# A nanobody against a cyanobacterial response regulator

The target was a Cyanophyceae response regulator containing a CheY-like receiver domain and a GGDEF domain, though the sequence used may cover only one domain. The site lay mostly on helices, with neighboring loops and one strand residue. All structures and binding outcomes here were predicted by computer rather than measured.

Target sequence: MSKILVVEDSQAQRETIINILKSHKFEIATAKNGVEAIAQAKSIQPDVIILDIVMPGMNGYEICRQLRDNPLTSHIRIAICSTKSTKVDRYWGFKQGANAYIIKPFSTKDLVDTVHELLPSQSRNRQKVDPYN

Starting nanobody: EVQLVESGGGLVQPGGSLRLSCAASGFTSIALFDGWFRQAPGQEREFVALIEVSDGSGDYSDSARGRFTISRDNAKNTVYLQMNSLKPEDTGVYFCAALSSSLSPTLHYKDYWGQGTQVTVSS

This is the structural model for those sequences.
Amino acid sequence: MSKILVVEDSQAQRETIINILKSHKFEIATAKNGVEAIAQAKSIQPDVIILDIVMPGMNGYEICRQLRDNPLTSHIRIAICSTKSTKVDRYWGFKQGANAYIIKPFSTKDLVDTVHELLPSQSRNRQKVDPYN
Amino acid sequence: EVQLVESGGGLVQPGGSLRLSCAASGFTSIALFDGWFRQAPGQEREFVALIEVSDGSGDYSDSARGRFTISRDNAKNTVYLQMNSLKPEDTGVYFCAALSSSLSPTLHYKDYWGQGTQVTVSS
Repeated sequence: MSKILVVEDSQAQRETIINILKSHKFEIATAKNGVEAIAQAKSIQPDVIILDIVMPGMNGYEICRQLRDNPLTSHIRIAICSTKSTKVDRYWGFKQGANAYIIKPFSTKDLVDTVHELLPSQSRNRQKVDPYN
Repeated sequence: EVQLVESGGGLVQPGGSLRLSCAASGFTSIALFDGWFRQAPGQEREFVALIEVSDGSGDYSDSARGRFTISRDNAKNTVYLQMNSLKPEDTGVYFCAALSSSLSPTLHYKDYWGQGTQVTVSS
């Protein structure tokens, strides 16, 4: 079962994301701040992190940088989820190591499709298209 | 190998114009963004303009908006910055940048930078 770490300091937004992902059969862990996010990334080794880049104490760009600088977490796929929607905001997100950028507000489909695109195990679970032998 | 080569910098009077060019080569995949950044002596490098390659739309810093225009010639794989109504505070080294797919397993995208071209606005 694919593991998703949701990093969001807003309880309401965190619960919204959790409810969407649970209805699509993902295993979910949560973090409310950057310190907790980095600790959880190391300990549970999620397949995908969904990360709000605006949080008290440590912004999401710094969290991305720290995850990429640590060999234990540098492989984890990161989707930024943010109200910051300019081209320069997206540029900086990708430059810091994000693999995807979800602009708030988002649809259920946008969130779920993004997670599926980032899952490393999703491609391994798909049966290859083989000719009938 | 990826290469970005800037040209078009120089000395110009206040109110003047310059057009910077950045020729790109060696990319194996489509860039997501092309952009221009600048650095004045003793300052951090700052954003000037970005163009999203897929739709050709641009975005600008507050200081550039209304005076500068970013554009791209897809056939020449070249990005331009038209700078009008230049001011002494526009003085600095202007760097071309591209954000494109990375071959690294740990990074999805990587930014590439040119060597920079000097722009000096002085009376």

Numbering runs sequentially along each chain, without an antibody scheme. At the start, binder L32, F33, F37, F47, L50, L99 and Y109 covered a hydrophobic patch formed by target V88, Y91, W92 and F94. Binder E52 made salt bridges with target K87 and R90, and binder D111 made one with target K95. Each step edited the best nanobody so far, called the reference, and was compared with it.

## CDR1 on the helical face

Our calculations indicated that F33Y, the first step, strongly disfavored complex formation. Binder F33 had rested against target K87, R90 and Y91, whereas the variant could not be placed reliably. Tyrosine adds only a hydroxyl, so the site may lack room or a hydrogen-bond partner for it. F33 was retained.

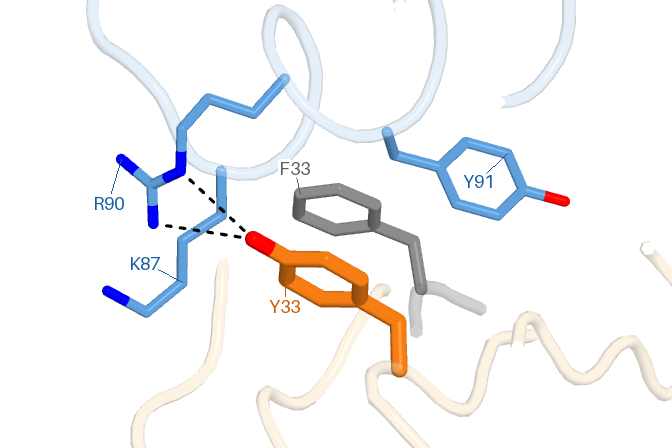
Binder edit F33Y beside target K87, R90 and Y91, with the old side chain gray, the new one orange and target residues blue. Throughout, dashed lines are the polar contacts of just the one model drawn; the text follows the consensus of the predictions, so the two can differ.

## CDR3 beside target N99 and F94

H108S: no real change in predicted binding. Binder H108 had leaned on target N99, while serine held no lasting contact and the nanobody shifted. The histidine ring thus seemed dispensable, but the reference stayed as it was.

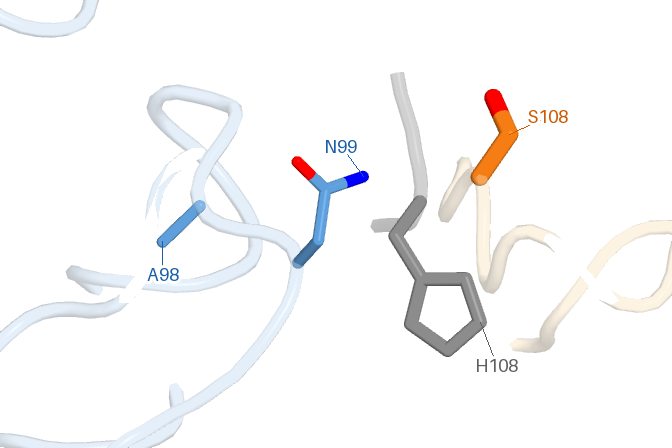
Binder edit H108S near target A98 and N99.

The next step evaluated H108T, and the result was a tighter predicted binder than the reference. The nanobody again moved, with threonine both touching target N99 and hydrogen-bonding to it. Serine also has a hydroxyl, so threonine's extra methyl may have supplied packing or oriented the bond. This variant became the reference.

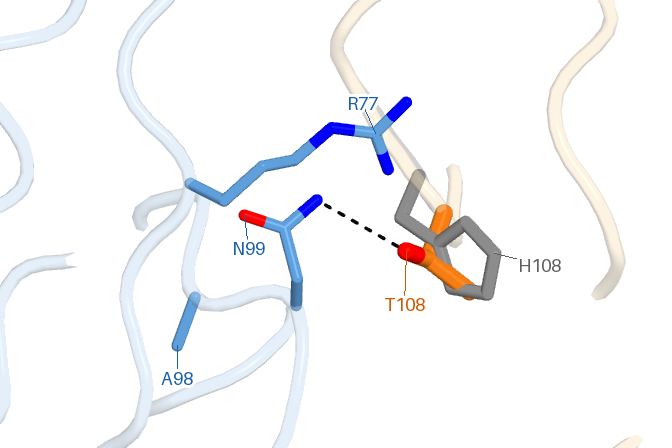
Binder edit H108T with target R77, A98 and N99.

Y109R sharply lowered computed binding and was dropped. Binder Y109 had lain against target F94, and with arginine no dependable complex emerged. A flexible, charged side chain was probably a poor substitute in this pairing of aromatic rings.

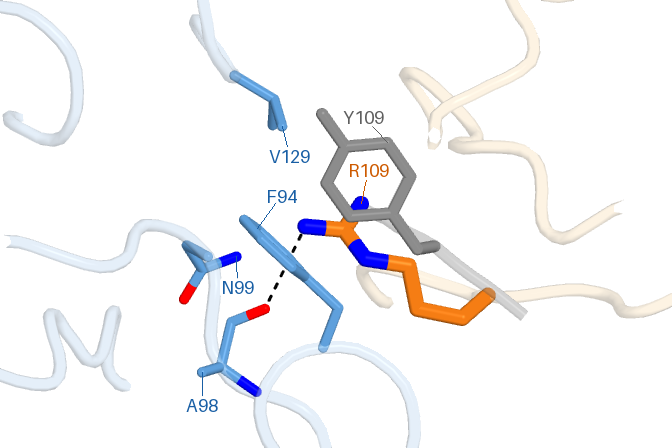
Binder edit Y109R with target F94, A98, N99 and V129.

## CDR2 beside target K87 and V88

Owing to D59P, the modelled complex weakened. Proline kept the aspartate's contact with target K87 and reached V88, while K87 gained a salt bridge with binder D55 and a backbone hydrogen bond with binder S57. However, binder F33, L50 and L99 lost their packing against target R90, K87 and F94, respectively. The rigid proline may have disturbed the wider fit at a cost exceeding the local gains, and D59 stayed.

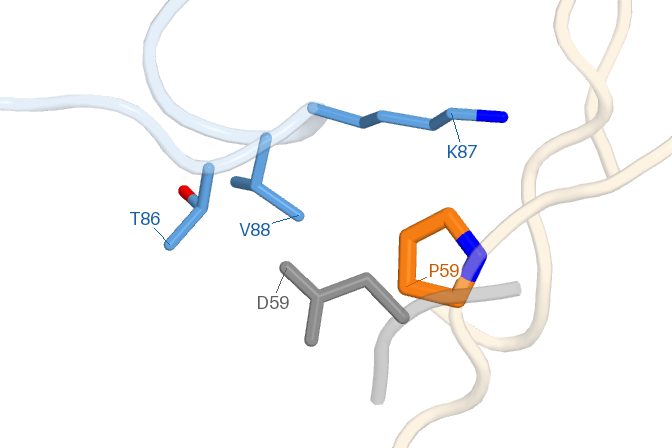
Binder edit D59P near target T86, K87 and V88.

## CDR3 from target F94 to H75

Due to Y109H, the predicted interaction was badly undermined. Histidine still met target F94, as tyrosine had, but the nanobody shifted and binder L32 lost contact with F94. A smaller, more polar ring apparently could not support the same arrangement, so Y109 was kept.

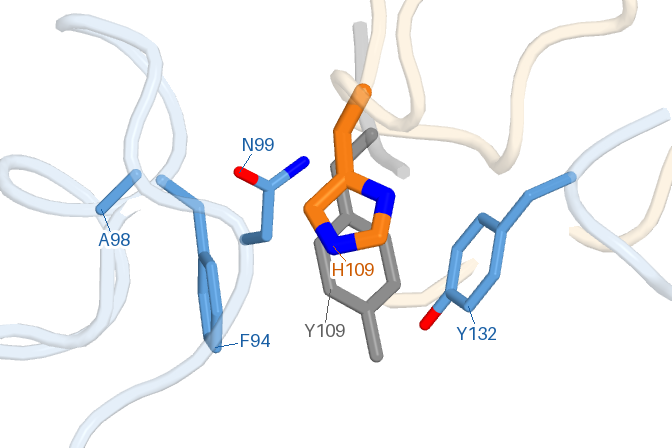
Binder edit Y109H with target F94, A98, N99 and Y132.

Our calculations indicated that P105S with T106D was about neutral toward complex formation. Binder P105 had made a backbone hydrogen bond to target R77, which serine only grazed. Aspartate at 106 kept the backbone bond to target N99 but lost threonine's packing against H75, while binder L107 gained contact with target R126. These changes may have offset each other, and neither edit was carried forward.

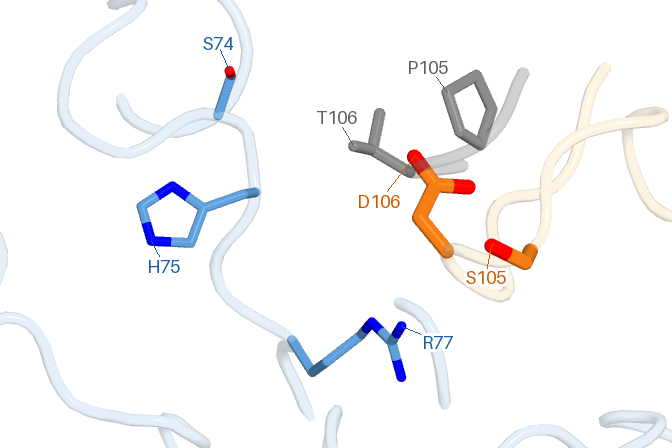
Binder edits P105S and T106D near target S74, H75 and R77.

## CDR2 at the edge of the site

G58T: essentially no change in expected binding. Glycine and threonine alike only brushed target K87, although the nanobody moved and binder T108 came against target G97. Position 58 seemed too peripheral for the added side chain to matter, and glycine remained.

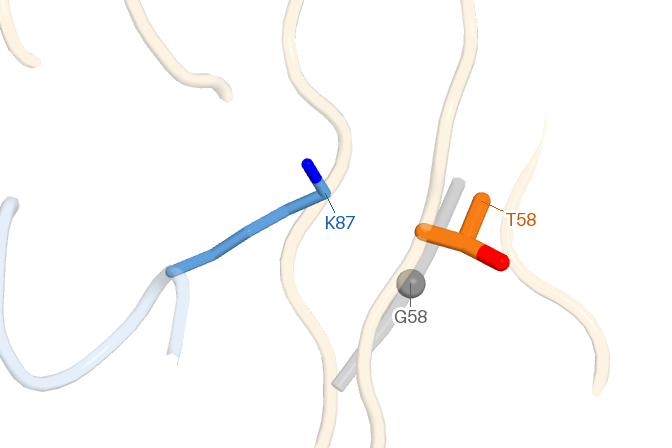
Binder edit G58T beside target K87.

## CDR3 beside target H75

T106D was then evaluated alone, and the variant was predicted to bind about as tightly as the reference. Again the packing against target H75 disappeared while the backbone hydrogen bond to N99 survived. This suggested that the main chain mattered more here than threonine's side chain. The edit was not adopted.

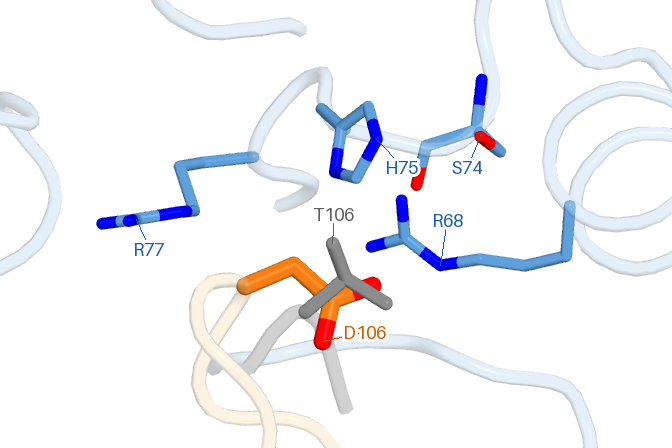
Binder edit T106D with target R68, S74, H75 and R77.

## CDR1 and CDR2 around target Y91

Here L50Y greatly lowered predicted binding. Binder L50 had fitted against target K87, V88 and Y91, but the variant had no trustworthy bound arrangement. Tyrosine was probably too bulky, or too polar at its tip, for the space that leucine filled. L50 stayed.

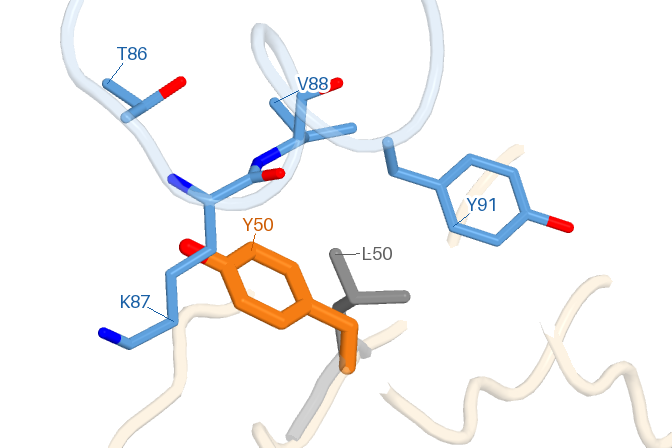
Binder edit L50Y, overlaid on the reference pose, with target T86, K87, V88 and Y91.

Owing to F33S, the computed complex weakened severely. In the reference, binder F33 touched target K87, R90, Y91 and F94, whereas the serine variant could not be positioned with confidence. Removing the ring presumably stripped away a broad nonpolar surface. Taken with F33Y, this pointed to a need for bulk without added polarity, and F33 was again retained.

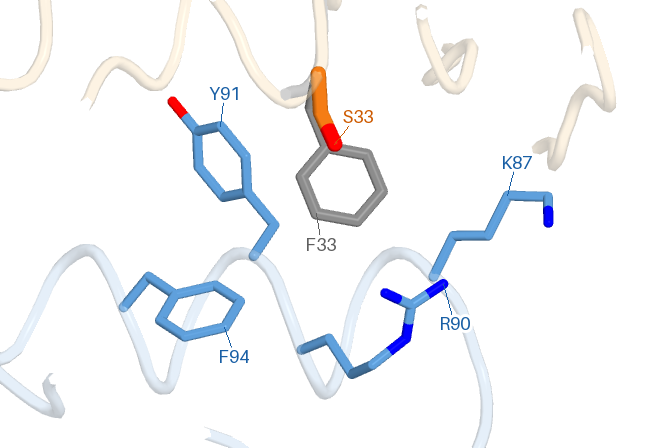
Binder edit F33S, overlaid on the reference pose, with target K87, R90, Y91 and F94.

## CDR3 along target G97 and N99

Due to L107G, the modelled interaction was reinforced. Leucine had contacted target R68 and G97. Glycine instead made a backbone hydrogen bond to target N99, and as the nanobody resettled, binder T108 came to rest on target G97. Less bulk and greater backbone freedom may have let the loop follow the surface more closely. The variant, carrying H108T and L107G, became the reference.

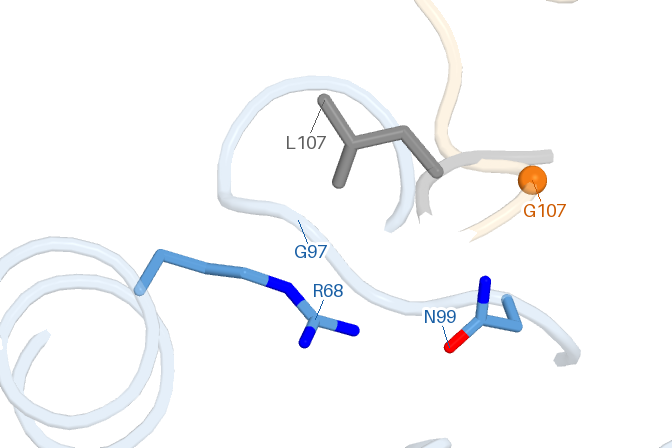
Binder edit L107G near target R68, G97 and N99.

## CDR1 and CDR3 together

Our calculations indicated that S29V with S101R was roughly neutral toward complex formation. Neither serine had held a stable contact with the target. Valine only skimmed target Y132 and arginine found no steady partner, which fitted the lack of effect. The reference was unchanged.

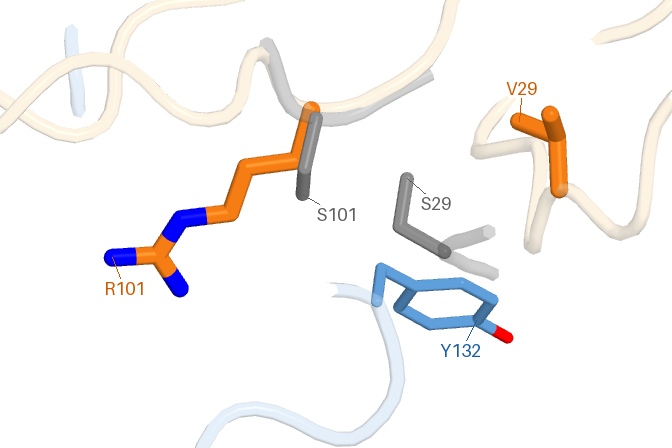
Binder edits S29V and S101R with target Y132.

D34M with S101R: a better predicted binder. Neither position made a lasting target contact before or after, so the contacts did not explain the gain. S101R had also appeared in the preceding neutral pair, but neither edit was tested alone, leaving their shares unresolved. Both entered the reference.

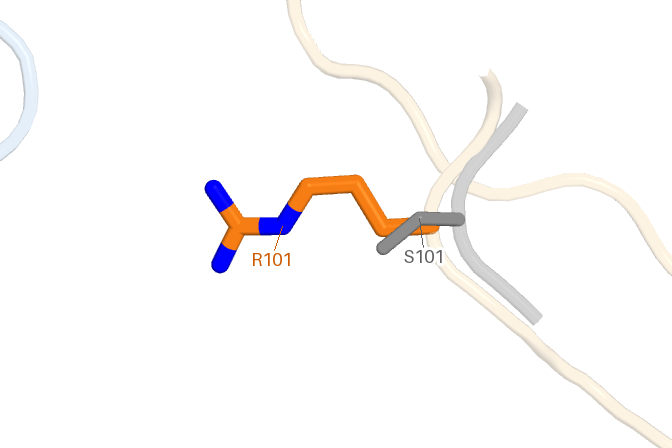
Binder edit S101R, with no target residue close enough to be drawn.

F33H and T106F were evaluated together, and the result was a far looser predicted binder than the reference. Binder F33 had contacted target K87, R90, Y91 and F94, while binder T106 had touched target H75 and made backbone hydrogen bonds to R77 and N99. The variant gave no reliable complex. A polar ring at 33 would fit the earlier losses there, but the bulky phenylalanine at 106 could also have contributed. Neither edit was kept.

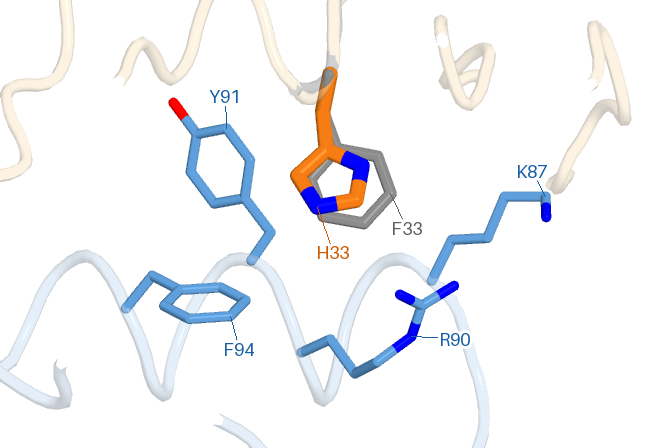
Binder edit F33H, overlaid on the reference pose, with target K87, R90, Y91 and F94.

## The whole interface

The best design carried D34M, S101R, L107G and H108T. It was predicted to bind far better than the start, with a confidently modelled interface.

Final nanobody: EVQLVESGGGLVQPGGSLRLSCAASGFTSIALFMGWFRQAPGQEREFVALIEVSDGSGDYSDSARGRFTISRDNAKNTVYLQMNSLKPEDTGVYFCAALSRSLSPTGTYKDYWGQGTQVTVSS

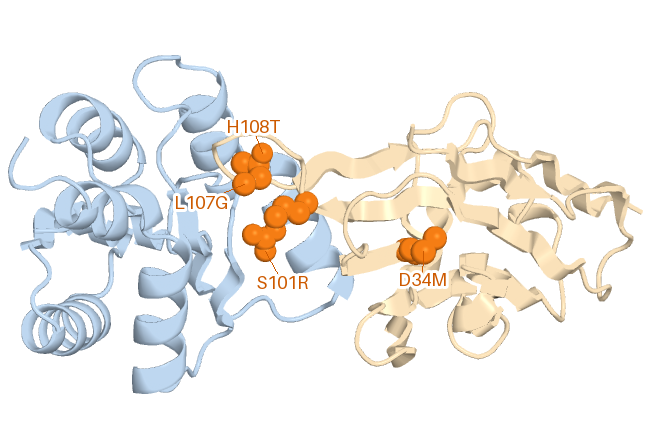
The final complex, with the target pale blue, the binder pale orange and side chains that differ from the start as orange spheres.

On the target's helical patch around V88, Y91 and F94, the predictions favored phenylalanine at binder position 33, leucine at 50 and tyrosine at 109. Every variant that replaced one of them fared far worse. Binder L32, F37, F47 and L99 completed the hydrophobic cover, and acidic E52 and D111 paired with target K87, R90 and K95, although these binder positions were never varied.

Beside target R77, G97 and N99, the predictions favored a CDR3 that hydrogen-bonded through its backbone, with glycine at 107 and threonine at 108, the latter finally resting on target R68 and G97. Binder M34 and R101 were favored as a pair without steady target contact, while the G58T and T106D edits made little difference. The calculations argued against polar replacements at 33, a bulky tyrosine at 50, proline at 59, and a charged side chain or smaller polar ring at 109.